Client: The target is cytochrome c-551 from Pseudomonadota: MTRTLSIRQALTVAALASATLFSSSAFAFDAAAADATLRREGCFKCHAADRKKDGPTYREVAARYKGKPDAEKRLLTHITTGEKAKFADGHEEDHKIIKTKDVNEIKNAIQWILSL

The starting minibinder is: QNPAVEGIRIDSSPEEILAAVEEMDLLQLQILYTLQKRDGGSSKRVMRRIRRLIREHERAQRAAAQQ

Modelled complex:
């Protein structure tokens, strides 16, 4: 009697089910929508994900906030209230204010930036 | 997306906002509060409810981080 074939098939099914569940919960944002929001708002004039411009890269922004429990609140304050942004030469300017009134556009943009 | 919060804007009516905030997460509440305060358009009842919900979410988040 070939009992060993049943054990092999049971292990395979269990592994596939576990992987599927974890993959489904990984995404909290729409990257294409975030790109459209940030481009429309003019953010890419000073930022890029990986290329330094007048402002830090978004990857540097994400790294600065990594592991901090108030990261979302801090970034929100930075882009909505016009707080001072300090440049490499030490001068300061008011940071650009995101103008959209749509709560979910702003949430999506913040979560995309912090995911980098 | 939760239909109650889908498409909510800072210029929605106080009644629409009060219904939507009960289903919002912490970041959505913080965004809404900041935009309402910046643009000056909301009722005191709306702002008070949002502040209370934010404090409740922050307490829960801190408690989870301690575990």
């Amino acid at each position: 009697m070939t009992r060993t074939l049943s054990i092999r098939q049971a292990l395979t099914v269990a592994a596939l089910a576990s992987a599927t569940l974890f993959s489904s919960s990984a995404f909290a944002f729409d990257a294409a929508a975030a790109d459209a929001t940030l481009r429309r708002e003019g953010c890419f004039k000073c930022h890029a994900a990986d290329r330094k411009k007048d402002g830090p890269t978004y990857r540097e922004v994400a790294a600065r906030y990594k592991g901090k429990p108030d990261a979302e609140k801090r970034l929100l304050t930075h882009i909505t209230t016009g707080e001072k942004a300090k440049f490499a030469d030490g001068h300061e300017e008011d940071h650009k204010i995101i103008k959209t009134k749509d709560v979910n556009e702003i949430k999506n943009a913040i979560q995309w930036i912090l995911s980098l | 997306q939760n239909p109650a919060v889908e498409g909510i804007r800072i210029d929605s009516s106080p009644e629409e906002i009060l219904a939507a905030v009960e289903e919002m997460d912490l970041l959505q509440l913080q965004i809404l509060y900041t935009l309402q305060k910046r643009d000056g358009g909301s009722s005191k009842r709306v702002m008070r409810r949002i502040r209370r919900l934010i404090r409740e979410h922050e307490r829960a988040q801190r408690a989870a981080a301690q575990q």

Consultant: All structures and outcomes here come from computational prediction, not measurement, and real binding may differ.

Client: Were the binder to carry valine in place of Ile10 and isoleucine in place of Leu32, how would it fare?

Consultant: Likely on par with the starting design, which remains the incumbent. In a binder loop, Val10 keeps the contact with the target's Lys101 and adds a backbone hydrogen bond to it. On the binder's second helix, Ile32 meets the target's Val103 as leucine does.

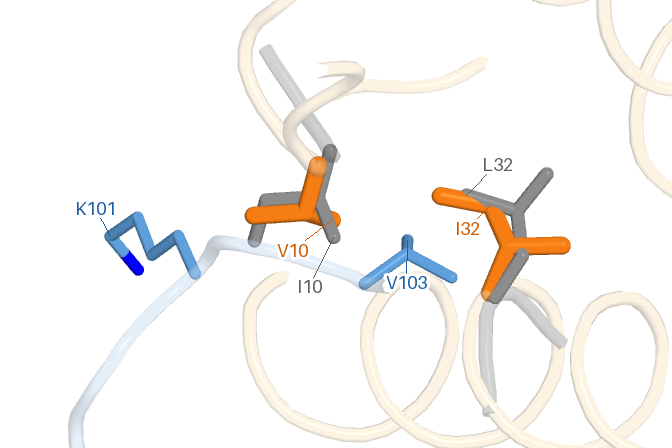
Valine at 10 and isoleucine at 32 with target Lys101 and Val103; old side chains are gray, new ones orange and target residues blue. Throughout, dashed lines are the polar contacts of just the one model drawn; the text goes by what most predictions agree on, which may be fewer bonds.

Client: What happens to binding with serine in place of Ile10?

Consultant: Predicted binding increases, making this the incumbent. Side-chain packing against the target's Lys101 gives way to a backbone hydrogen bond, and the binder's Asp11 now touches that lysine, though its Arg38 loses a bond to target Thr80. Valine makes the same backbone bond without a gain, so a small polar side chain may simply suit this loop better.

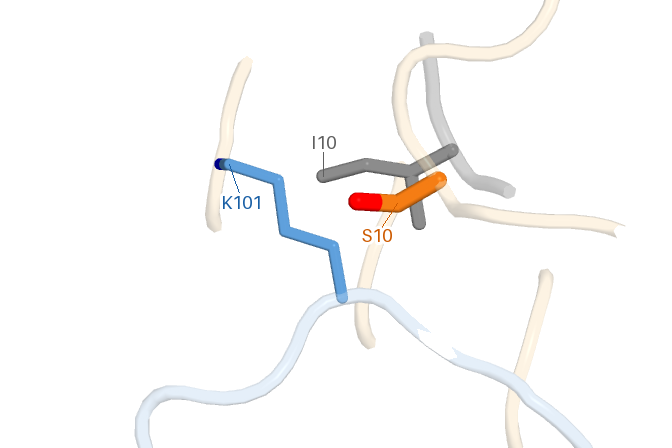
Serine at 10 with target Lys101.

Client: Does the variant with arginine in place of Ile31 hold on more tightly?

Consultant: Seemingly not; its predicted grip loosens greatly, and no reliable bound arrangement emerges. Ile31, on the second helix, nestles among the target's Leu76, Val103, Ile106 and Lys107. A long, positive side chain probably cannot fit that largely hydrophobic pocket.

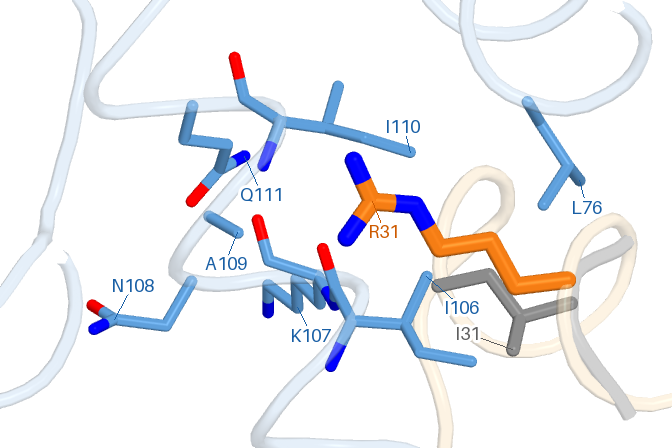
Arginine at 31, overlaid on the earlier pose, with target residues including Leu76, Ile106 and Lys107.

Client: Does glutamate in place of Arg52 bring stronger binding?

Consultant: No; predicted binding matches the incumbent's. Neither residue, on the binder's third helix, keeps steady contact with the target, which probably explains why reversing the charge matters so little.

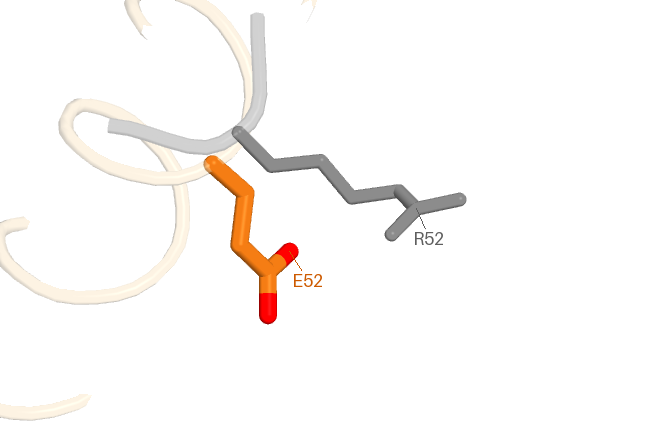
Glutamate at 52, with no target residue near enough to show.

Client: How would methionine in place of Ile31 and tyrosine in place of Leu35 fare?

Consultant: Likely far worse, with no dependable placement on the target. Leu35 lies a helical turn from Ile31, against the target's Lys101 and Ile106. Longer or bulkier side chains may crowd this patch, but either change could be responsible.

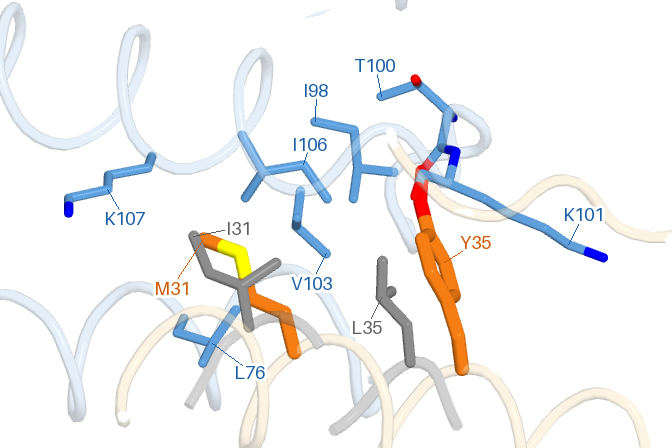
Methionine at 31 and tyrosine at 35 with target residues including Leu76, Lys101, Val103 and Ile106.

Client: Suppose we put glutamine in place of Leu27 and glycine in place of Arg38. What happens?

Consultant: Predicted binding drops sharply, and the complex becomes uncertain. In the incumbent, Leu27 rests against the target's Glu72, Lys107, Ile110 and Gln111, while Arg38 touches target Ile97 and hydrogen-bonds to the Ile98 backbone. Glutamine is less hydrophobic, and glycine has no side chain and tends to loosen helices, so both are plausible causes.

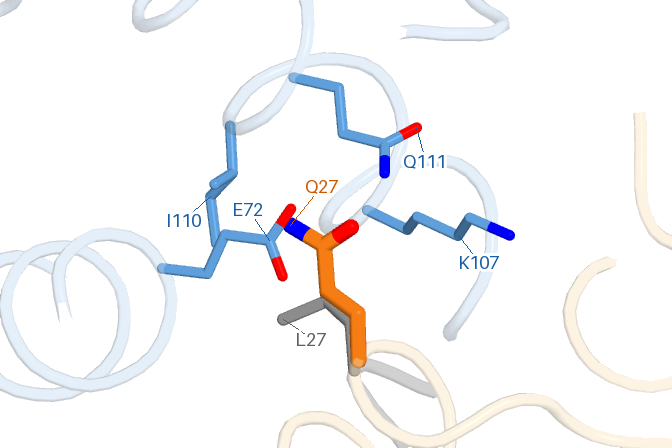
Glutamine at 27, overlaid on the earlier pose, with target Glu72, Lys107, Ile110 and Gln111.

Client: With glutamine in place of Arg9 and proline in place of Leu27, is the hold tighter?

Consultant: Seemingly not; it is predicted to be far looser. In the loop, Gln9 keeps the contact with the target's Lys101 and adds hydrogen bonds to its Asp102. But Pro27 no longer reaches target Ile110 or Gln111, and the binder's Asp39 loses its salt bridge to Lys101, although Asp11 gains one. Poorer packing at 27 may contribute, but the changes cannot be separated.

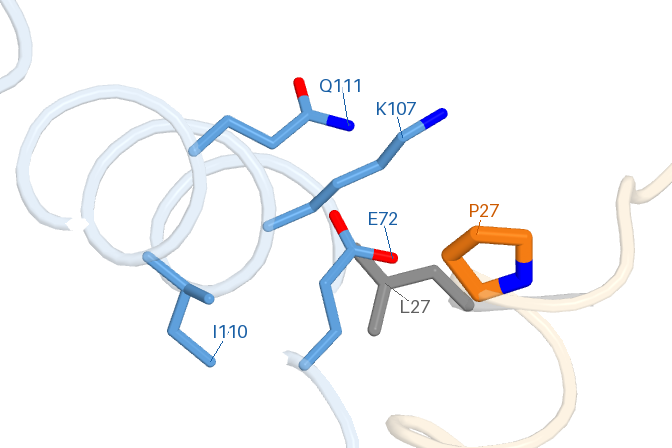
Proline at 27 with target Glu72, Lys107, Ile110 and Gln111.

Client: Does methionine in place of Gln28 strengthen binding?

Consultant: No; it is predicted to equal the incumbent. This second-helix position still lies against the target's Val103 and Lys107 but loses its hydrogen bond to Asn104. That bond appears dispensable, or hydrophobic contact makes up for it.

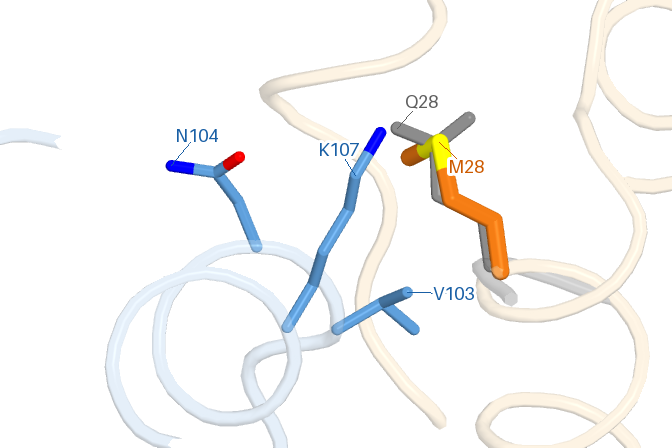
Methionine at 28 with target Val103, Asn104 and Lys107.

Client: Were the binder to carry valine in place of Ile31, how would it compare?

Consultant: Likely on par with the incumbent. Valine loses touch with the target's Lys107 but keeps Leu76, Val103 and Ile106. A compact, branched hydrophobic side chain seems sufficient for this pocket.

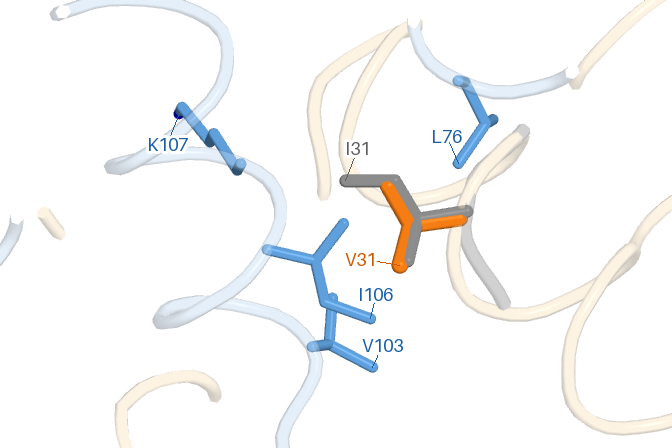
Valine at 31 with target Leu76, Val103, Ile106 and Lys107.

Client: What does glutamate in place of Asp25 do?

Consultant: Predicted binding stays put. From the loop before the second helix, either acid forms a salt bridge with the target's Lys107, whose flexibility probably accommodates both lengths.

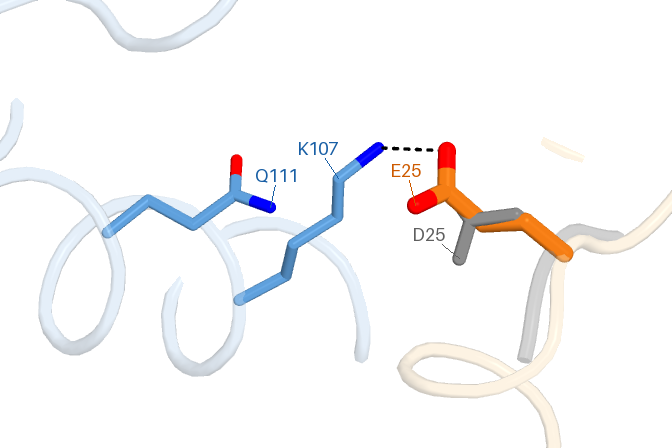
Glutamate at 25 with target Lys107 and Gln111.

Client: Does aspartate in place of Ser10 tighten the grip?

Consultant: Seemingly not; the predicted grip loosens. An acid near the target's Lys101 sounds attractive, but Asp10 makes no lasting contact. The backbone bond to Lys101 disappears, as do those from binder Val5 to target Asn104 and binder Ile8 to target Val103. Aspartate may disfavor the loop shape that aligns them.

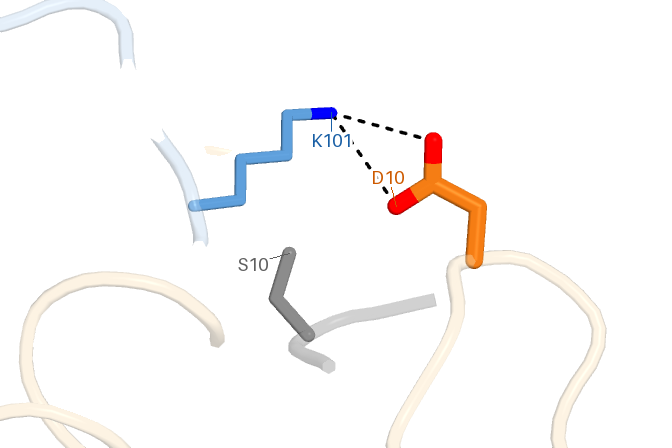
Aspartate at 10 with target Lys101, the old binder overlaid on the new pose.

Client: Do threonine in place of Arg9 and phenylalanine in place of Leu32 bring stronger binding?

Consultant: No, predicted binding weakens. Thr9 still touches the target's Lys101, and Phe32 its Val103, but the binder's Val5, Ile8 and Ser10 lose their backbone bonds to the target. Either change might be displacing the loop.

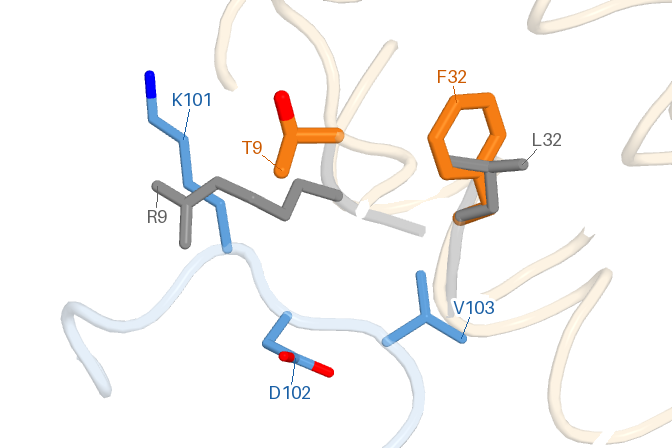
Threonine at 9 and phenylalanine at 32 with target Lys101, Asp102 and Val103.

Client: How would glutamine in place of Glu6 and glutamate in place of Gln28 fare?

Consultant: Likely better, and both carry forward into the new incumbent. Glu28 keeps its packing against the target's Val103 and Lys107, and trades the Asn104 hydrogen bond for a salt bridge to Lys107. In the loop, Glu6 only grazes Asn104, and Gln6 has no consistent contact. The charge pairing is a plausible explanation, though neither change is tested alone.

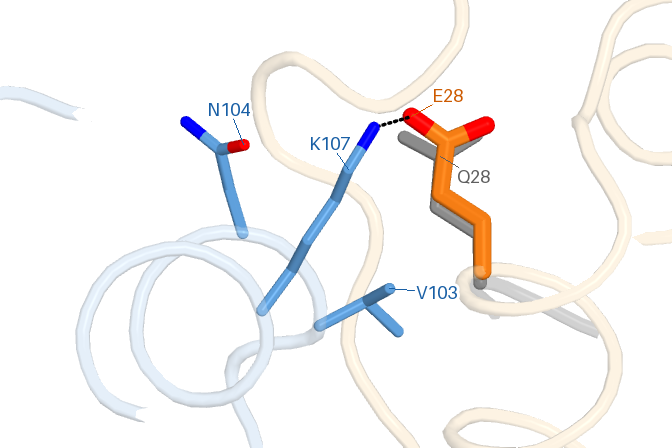
Glutamate at 28 with target Val103, Asn104 and Lys107.

Client: What happens with leucine in place of Arg9?

Consultant: Predicted binding decreases. Leucine keeps the contact with the target's Lys101 and adds Asp102. Meanwhile, Lys101 gains a salt bridge with the binder's Asp11 but loses the one with Asp39. Arginine may help organize this charged region, though the contacts give no clear reason.

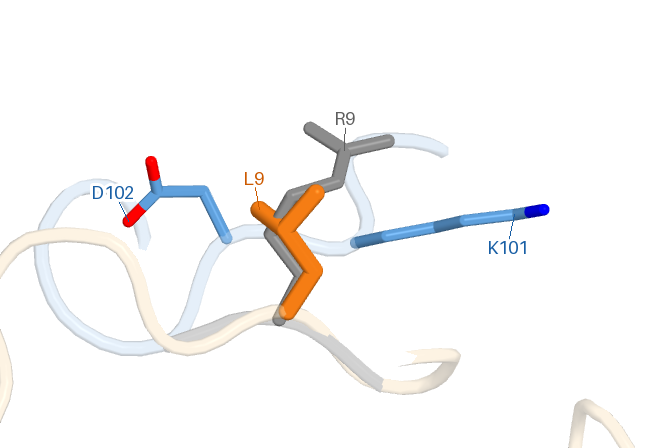
Leucine at 9 with target Lys101 and Asp102.

Client: Does the variant with glutamine in place of Arg9 and aspartate in place of Leu32 hold more tightly?

Consultant: Seemingly not; its predicted hold is much weaker. Gln9 drifts from the target's Lys101, Asp32 scarcely reaches its Val103, and the binder's Ile8 and Ser10 lose their backbone bonds. An acid is a poor partner for valine, but losing Arg9 may matter too.

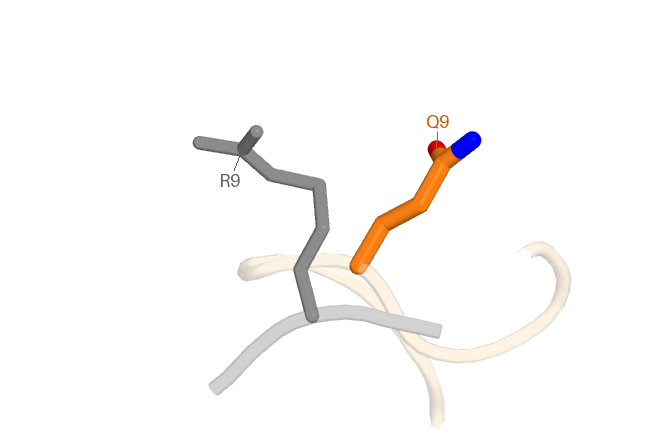
Glutamine at 9, the old binder overlaid on the new pose, with no target residue near enough to show.

Client: Do valine in place of Ser10 and glutamine in place of Glu28 improve binding?

Consultant: No, predicted binding weakens greatly. Val10 keeps the backbone bond to the target's Lys101 and adds packing, while Gln28 swaps the Lys107 salt bridge for a hydrogen bond to Asn104. The result fits a preference for serine and glutamate here, without showing which matters more.

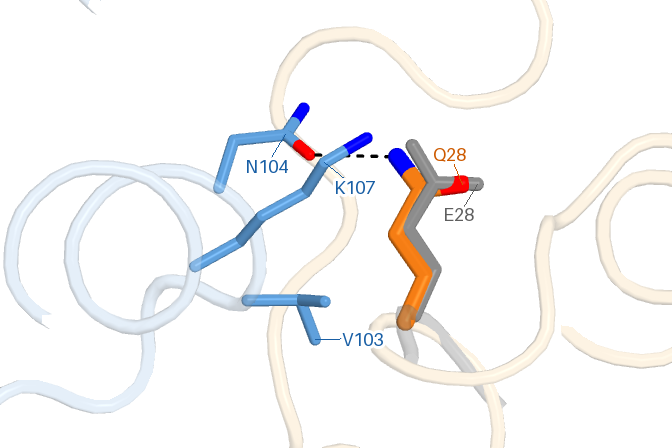
Glutamine at 28 with target Val103, Asn104 and Lys107.

Client: Were the binder to carry isoleucine in place of Gln30, how would it do?

Consultant: Likely on par with the incumbent. Both residues lean from the second helix against the target's Lys73, so this contact seems to accept polar or hydrophobic side chains.

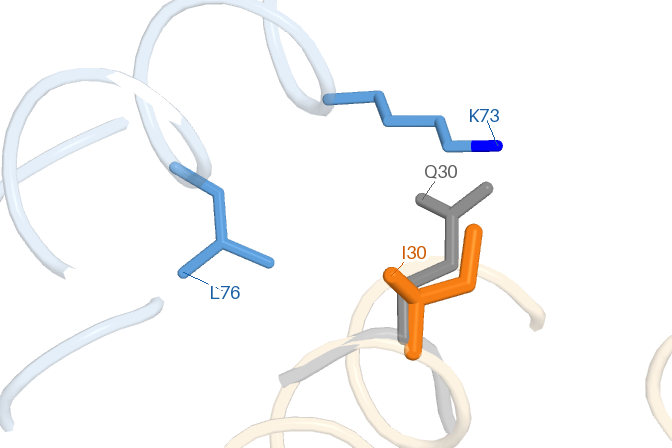
Isoleucine at 30 with target Lys73 and Leu76.

Client: What happens with isoleucine in place of Leu32 and glutamate in place of Asp39?

Consultant: Predicted binding stays put, so neither is kept. Ile32 preserves the contact with the target's Val103. Glu39, farther along the helix, loses the salt bridge to target Lys101, but the binder's Asp11 forms one, perhaps compensating.

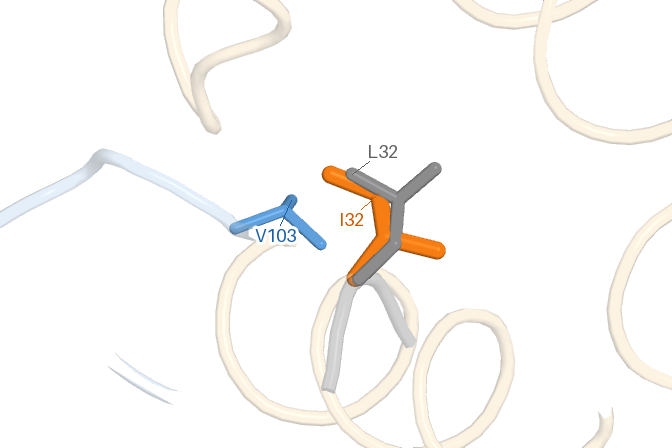
Isoleucine at 32 with target Val103.

Client: Which design is best overall?

Consultant: The one carrying Gln6, Ser10 and Glu28, predicted to bind far better than the start: QNPAVQGIRSDSSPEEILAAVEEMDLLELQILYTLQKRDGGSSKRVMRRIRRLIREHERAQRAAAQQ

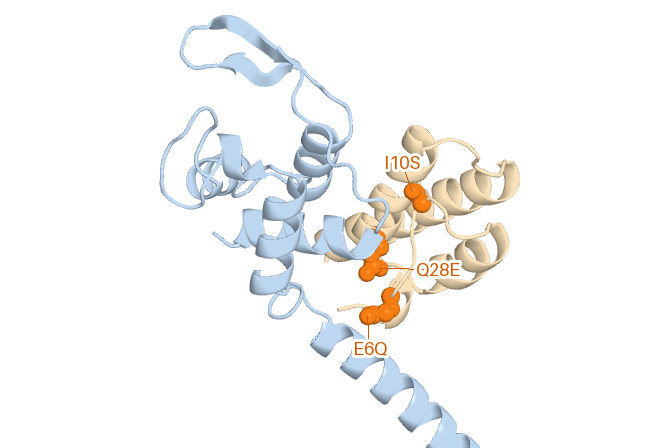
The final complex, with the target pale blue, the binder pale orange and side chains that differ from the start as orange spheres.

Client: What does this target want from a binder?

Consultant: The predictions favor a helix presenting compact hydrophobic side chains. At binder position 31, isoleucine or valine suits the pocket formed by target Leu76, Val103 and Ile106. Around it, they favor leucine at 27 and 35 and leucine or isoleucine at 32, though that evidence comes from paired changes.

They also favor acids facing the target's lysines: aspartate or glutamate at 25 and probably glutamate at 28 for Lys107, and an acid within reach of Lys101. The binder's Arg38 bonds to the backbone of target residues 98 to 100, though its value is never isolated. The binder's loop does best with Arg9 and Ser10, bonding backbone to backbone with target Lys101 and Val103. Positions 30 and 52 look tolerant.

The predictions argue against arginine at 31, aspartate at 10 and replacing Arg9. Less certainly, they discourage extra bulk or polarity in the hydrophobic patch, and proline or glycine in the binding helix.